# Side-chain substitutions in a minibinder against an actinomycete protein

The starting design was a helical minibinder of 75 residues, for which modelling found no well-defined position on its target, a pyridoxamine 5'-phosphate oxidase N-terminal domain-containing protein from Actinomycetes. All structures and binding effects described here were computed, not measured.

Target sequence: MADAAEVYRARPSGAEIAEVLSQRAVATVGTLNPDGTIHLAYVIFLHHDDRLYFETSSLTRKARNADRTGQATVLVQGRASTGRSLMVSLEGTARLVRGPEAHDINHRLRAKYIRAEALPDVDRAWGRLDDVAVELTPRRQRSWSGAVLHAETQRELAMPYGGIWLPDD

Starting binder sequence: SAAKMYVLFATVFKHSDDLDVDPVQLSQQLKDNGLMDFGNLTPEKRKKADKLYEKYKKLLKKKYGKEFIKELGLD

Each mutant was made from, and compared with, the best design so far, called the reference. Substitutions always refer to the binder.

## Asp17 to Glu, Phe68 to Leu, Glu71 to His

This mutant was judged a loss in predicted binding. It lengthened an acid in helix 1 and altered helix 4, but neither it nor the reference had a reliable placement from which to read a cause.

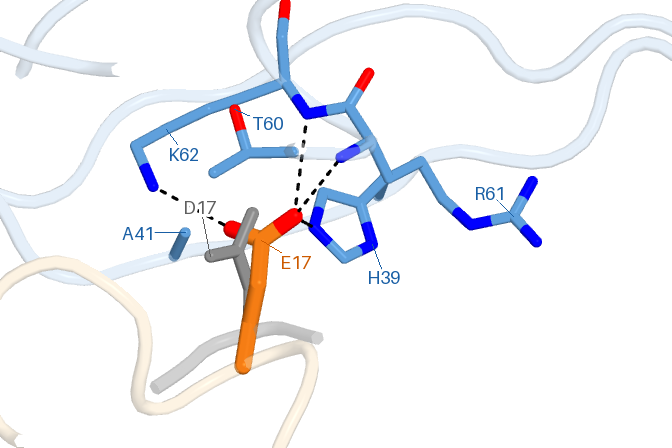
Asp17 to Glu near target His39, Ala41 and Lys62, with the old side chain gray, the new one orange and target residues blue. Throughout, dashed lines are the polar contacts of just the one model drawn; only those that persist from model to model count as bonds in the text.

## Ala10 to Leu, Lys14 to Glu, Phe68 to Leu

Next to the reference, this mutant was predicted to bind about equally well. Added bulk and a reversed charge in helix 1 left the binding geometry unresolved, and the starting design was kept.

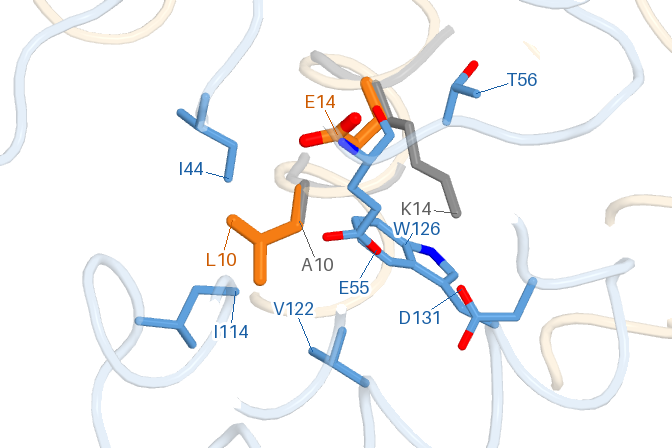
Ala10 to Leu and Lys14 to Glu, with target Ile44, Glu55 and Trp126.

## Tyr6 to His, Phe68 to Leu, Glu71 to Met

Computed affinity diminished. The mutant had a smaller ring in helix 1 and one less acid in helix 4, but no dependable contacts to explain the decline.

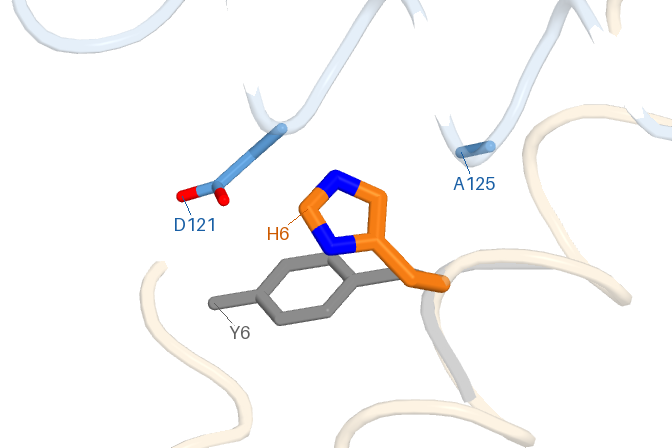
Tyr6 to His near target Asp121 and Ala125, with the old binder laid onto the new pose.

## Asp18 to Ser, Pro23 to Val, Phe68 to Ile

The predicted verdict was reduced binding. The substitutions spanned helices 1, 2 and 4, and with docking still uncertain, none could be singled out.

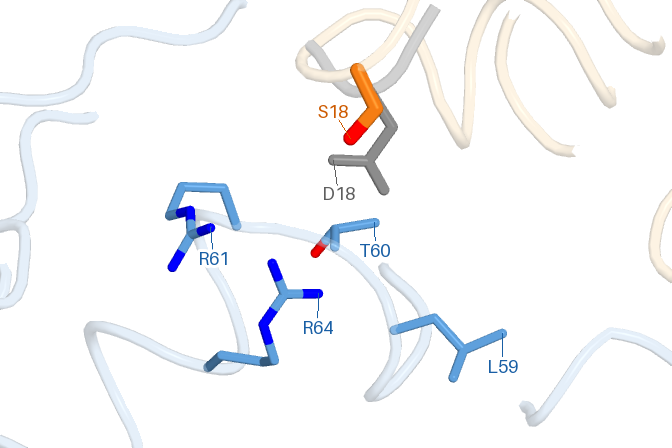
Asp18 to Ser, with target Leu59, Thr60 and Arg61.

## Lys14 to Glu, Asp22 to Lys, Leu72 to Asn

The modelled interface was plausibly less stable. Charges were reversed in helix 1 and a loop, and a helix 4 leucine became polar, again without a clear binding mode.

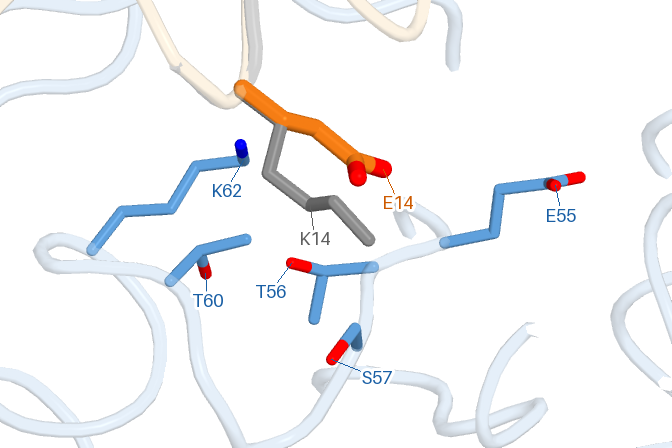
Lys14 to Glu near target Glu55, Ser57 and Lys62, with the old binder laid onto the new pose.

## Phe13 to Val, Leu72 to Ile

The pair was rated roughly neutral for predicted binding. Both positions stayed hydrophobic, the binder remained unplaced, and the starting design was still the reference.

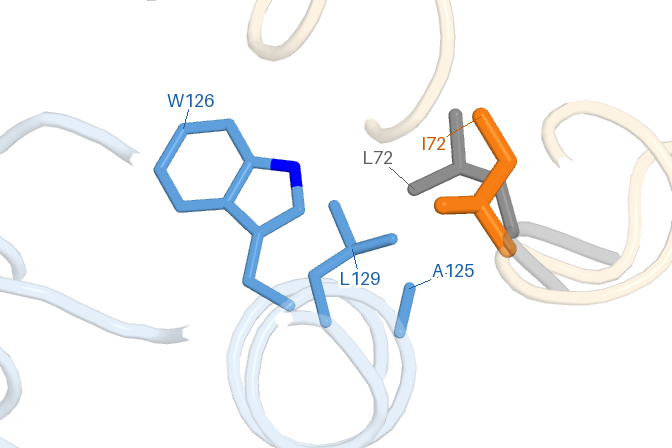
Leu72 to Ile, with target Ala125, Trp126 and Leu129.

## Glu71 to Lys

Compared with the reference, the lysine mutant was predicted to bind far better, and it was carried forward. The binder now had a defined position, in which Lys71 of helix 4 made a backbone hydrogen bond to Arg128 in a target helix. That bond needs no particular side chain, and a positive charge is no obvious partner for arginine, so the contact alone did not explain the large gain.

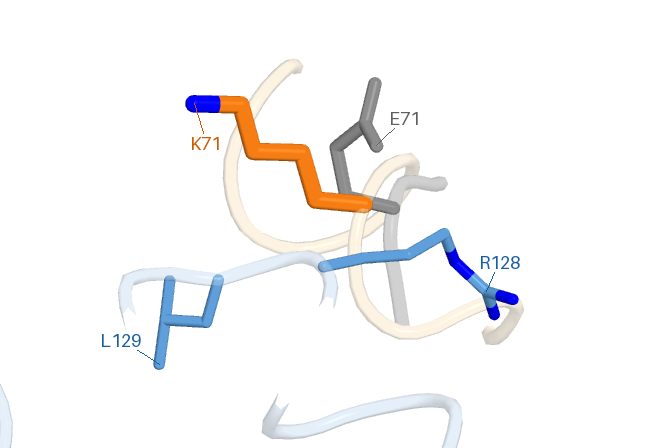
Glu71 to Lys, with target Arg128 and Leu129.

## His15 to Phe, Val24 to Met

Predicted affinity improved, making this mutant the reference. In helix 1, His15 had hydrogen-bonded to target Ser57 and touched Thr60. Phe15 gave up the bond but lay against both residues and reached Leu129. In helix 2, Met24 kept the valine's contact with target Tyr42 and added Val26. Wider nonpolar coverage probably helped, though the substitutions were not tested separately.

Elsewhere, binder Lys14 gained a salt bridge to target Glu55 while nearing the like-charged Arg110, and binder Tyr64 eased away from target Leu59.

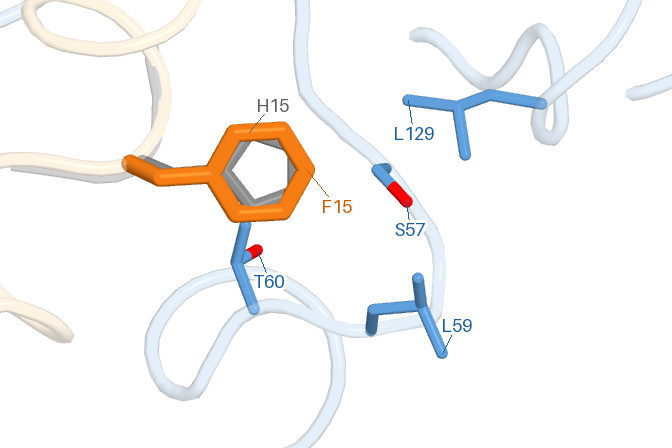
His15 to Phe, with target Ser57, Leu59, Thr60 and Leu129.

## Phe15 to Ala, Met24 to Gln, Leu72 to Ile

The computed verdict was sharply reduced binding, and the placement became uncertain again. Alanine lacked the ring that had covered target Thr60 and Leu129, glutamine was a polar replacement beside Val26 and Tyr42, and isoleucine reshaped the side chain resting on Ala125 and Leu129. Any of these could have disrupted hydrophobic packing.

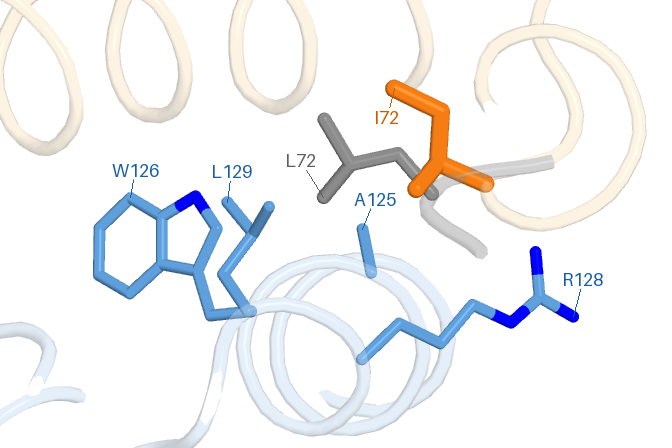
Leu72 to Ile, with target Ala125, Trp126, Arg128 and Leu129.

## Asp18 to Ser

With this substitution alone, the predicted interface was plausibly less stable. Asp18 had rested on target Thr60 and hydrogen-bonded to the backbone of Arg61, where a loop leads into a helix. Serine only grazed this stretch, probably being too short to make the bond. A new contact between binder Asp17 and target Lys62 did not compensate.

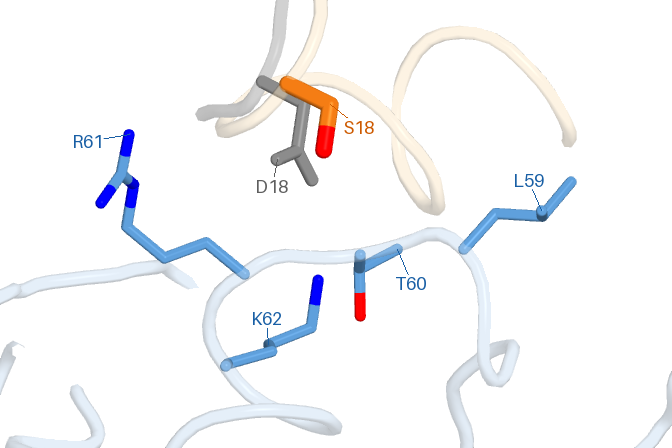
Asp18 to Ser, with target Leu59, Thr60, Arg61 and Lys62.

## Asp17 to Asn, Tyr64 to Phe, Lys71 to Glu

This combination registered as a large predicted loss. Asn17 kept the hydrogen bond to target His39 and added one to the Leu40 backbone, but being neutral it forfeited the salt bridge with Lys62. Phe64 lost a faint contact with target Leu59, and Glu71 only brushed Arg128. Binder Phe13 also left target Val26 and Ile44, and binder Lys14 lost its backbone bond to Lys62. Reversing the earlier gain at position 71 may have contributed, as may the missing salt bridge.

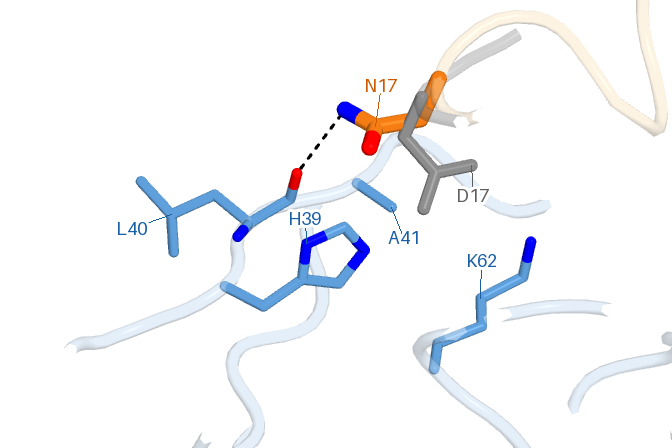
Asp17 to Asn, with target His39, Leu40, Ala41 and Lys62.

## Lys14 to Trp, Asp17 to Leu, Lys71 to Tyr

Set beside the reference, this mutant was predicted to bind far worse and had no trustworthy placement. Tryptophan could not reproduce the salt bridge to target Glu55 and may have been too bulky. Leucine could supply neither polar link to target His39 and Lys62. Tyrosine replaced a lysine that had only skimmed the target.

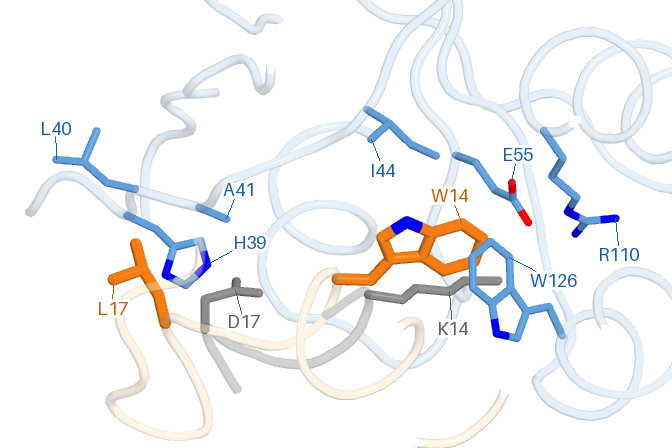
Lys14 to Trp and Asp17 to Leu, with target His39, Ala41, Glu55 and Trp126.

## Asp50 to Glu

Predicted affinity was essentially retained, and the reference stood. Neither acid at this helix 3 position made lasting contact with the target, so the extra methylene presumably mattered little.

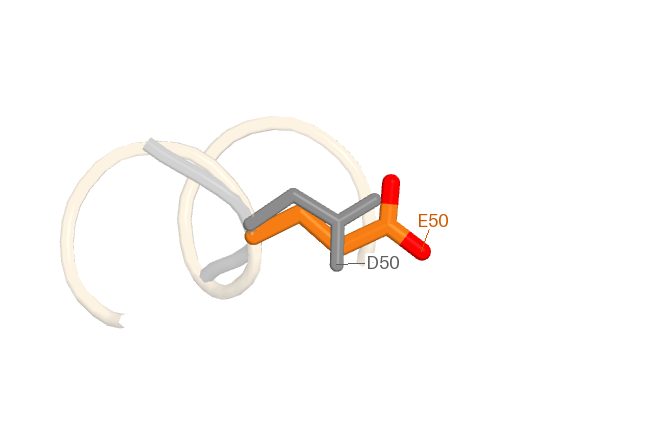
Asp50 to Glu, with no target residue near enough to draw.

## Tyr6 to Phe, Lys14 to Ile, Asp18 to Asn

The verdict from modelling was greatly reduced binding. Phe6 stayed on target Ala118 but lost Arg115, as did binder Met36. Ile14 still touched target Glu55, Thr56 and Trp126, without the lysine's salt bridge or its bond to the Thr56 backbone. Asn18 kept the bond to target Arg61 and added one to the Leu59 backbone. The lost contacts pointed toward positions 6 and 14, without isolating either.

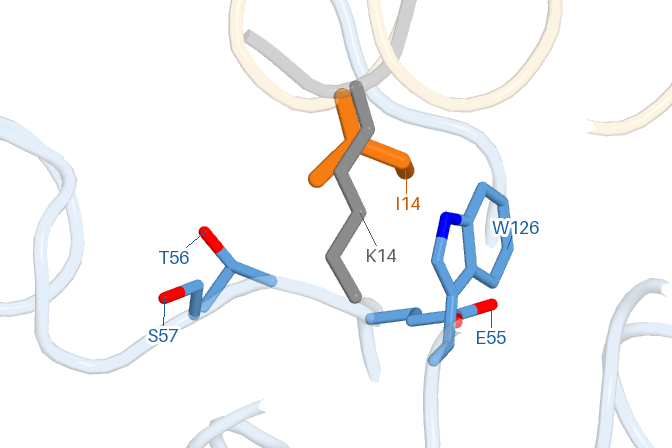
Lys14 to Ile, with target Glu55, Thr56, Ser57 and Trp126.

## Ala10 to Tyr, Lys14 to Met, Lys61 to Glu

The computed interface was plausibly more stable, and this mutant became the reference. Ala10 had touched only target Trp126. Tyr10 also reached Arg110, Ile114 and Val122 and hydrogen-bonded to Glu55, apparently filling vacant space. Met14 gave up the salt bridge, escaped the like charge of target Arg110, and lay against Ile44 and Trp126. The bridge was therefore dispensable, at least alongside Tyr10. Binder position 61, in helix 3, had no persistent contact before or after.

Binder Thr11 and Phe15 also settled onto target Trp126, and Asp37 onto Arg115, while binder Tyr6, Val7 and Phe13 each lost some packing.

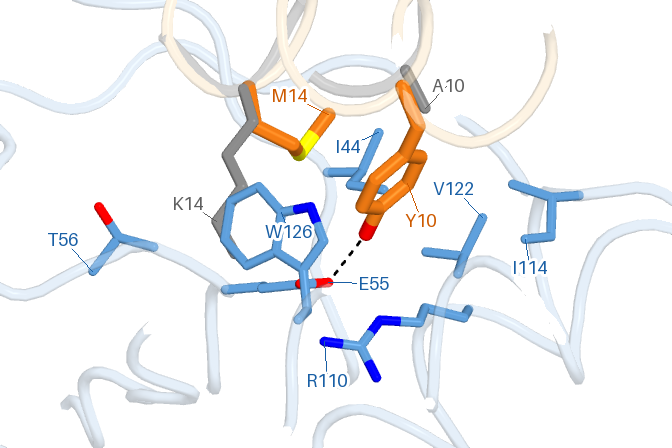
Ala10 to Tyr and Lys14 to Met, with target Ile44, Glu55, Arg110, Ile114, Val122 and Trp126.

## Tyr10 to Phe, Gln29 to Tyr, Phe68 to Val

The mutant counted as a predicted gain and replaced the reference. Phe10 lost the hydrogen bond to target Glu55 but kept the tyrosine's packing and added Ile44, suggesting that the ring mattered more than the hydroxyl. Position 29 in helix 2 remained without stable contact, and Val68 held target Leu129 while releasing Leu59. Binder Tyr6 and Val7 regained target Arg115 and Val122, respectively. No substitution could be credited alone.

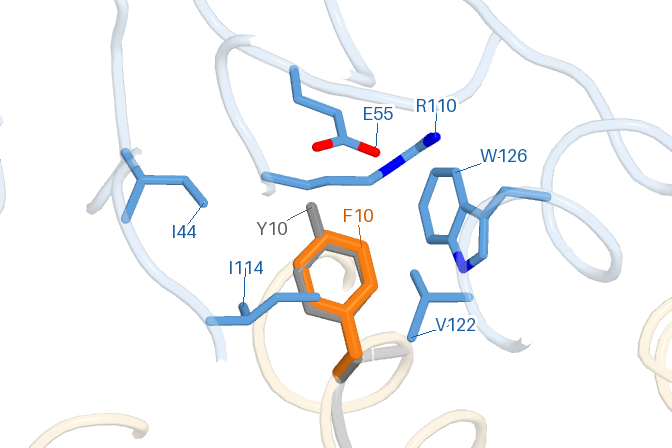
Tyr10 to Phe, with target Ile44, Glu55, Arg110, Ile114, Val122 and Trp126.

## Phe10 to His, Asp17 to Pro, Leu72 to Lys

Relative to the reference, this mutant was expected to bind far worse, and it lacked a settled position. Histidine put a smaller, polar ring into a largely hydrophobic pocket. Proline removed the carboxylate that had engaged target His39 and Lys62 and may have distorted helix 1. Lysine brought charge to the leucine's site on target Ala125 and Leu129, near Arg128. Each was a possible cause.

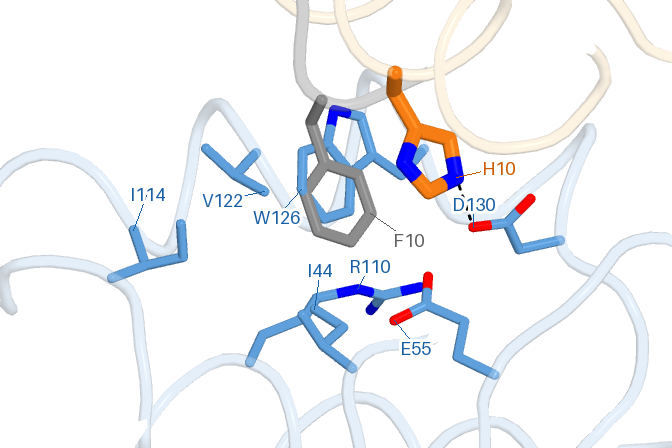
Phe10 to His, with target Ile44, Glu55, Ile114, Val122 and Trp126.

## The final design and what the target favors

The best design carried Ala10 to Phe, Lys14 to Met, His15 to Phe, Val24 to Met, Gln29 to Tyr, Lys61 to Glu, Phe68 to Val and Glu71 to Lys. It had a confidently modelled interface and far better predicted binding than the start.

Final binder sequence: SAAKMYVLFFTVFMFSDDLDVDPMQLSQYLKDNGLMDFGNLTPEKRKKADKLYEKYKKLLEKKYGKEVIKKLGLD

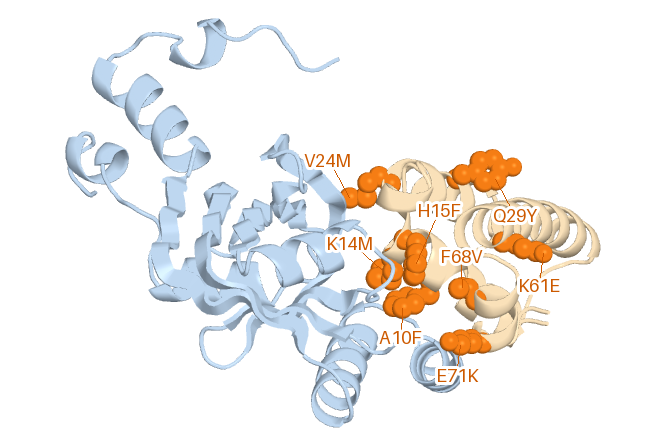
The final complex, with the target pale blue, the binder pale orange and side chains that differ from the start as orange spheres.

The predictions favored a hydrophobic face on binder helix 1 gathered around target Trp126: a large aromatic ring at position 10, flexible methionine at 14 and phenylalanine at 15. Nearby, binder Tyr6 hydrogen-bonded to target Glu117, and Thr11 to Trp126. Further nonpolar contacts came from binder Met24 on target Val26 and Tyr42, and from binder Val68 and Leu72 on target Leu129.

Among polar residues, the predictions favored binder Asp17 facing target His39 and Lys62, Asp18 reaching the target's Arg61 backbone, and lysine over glutamate at binder position 71. They argued against shortening position 18 to serine. On the weaker evidence of combined substitutions, they also discouraged removing the charge at 17, shrinking 15, or making 10, 24 or 72 more polar.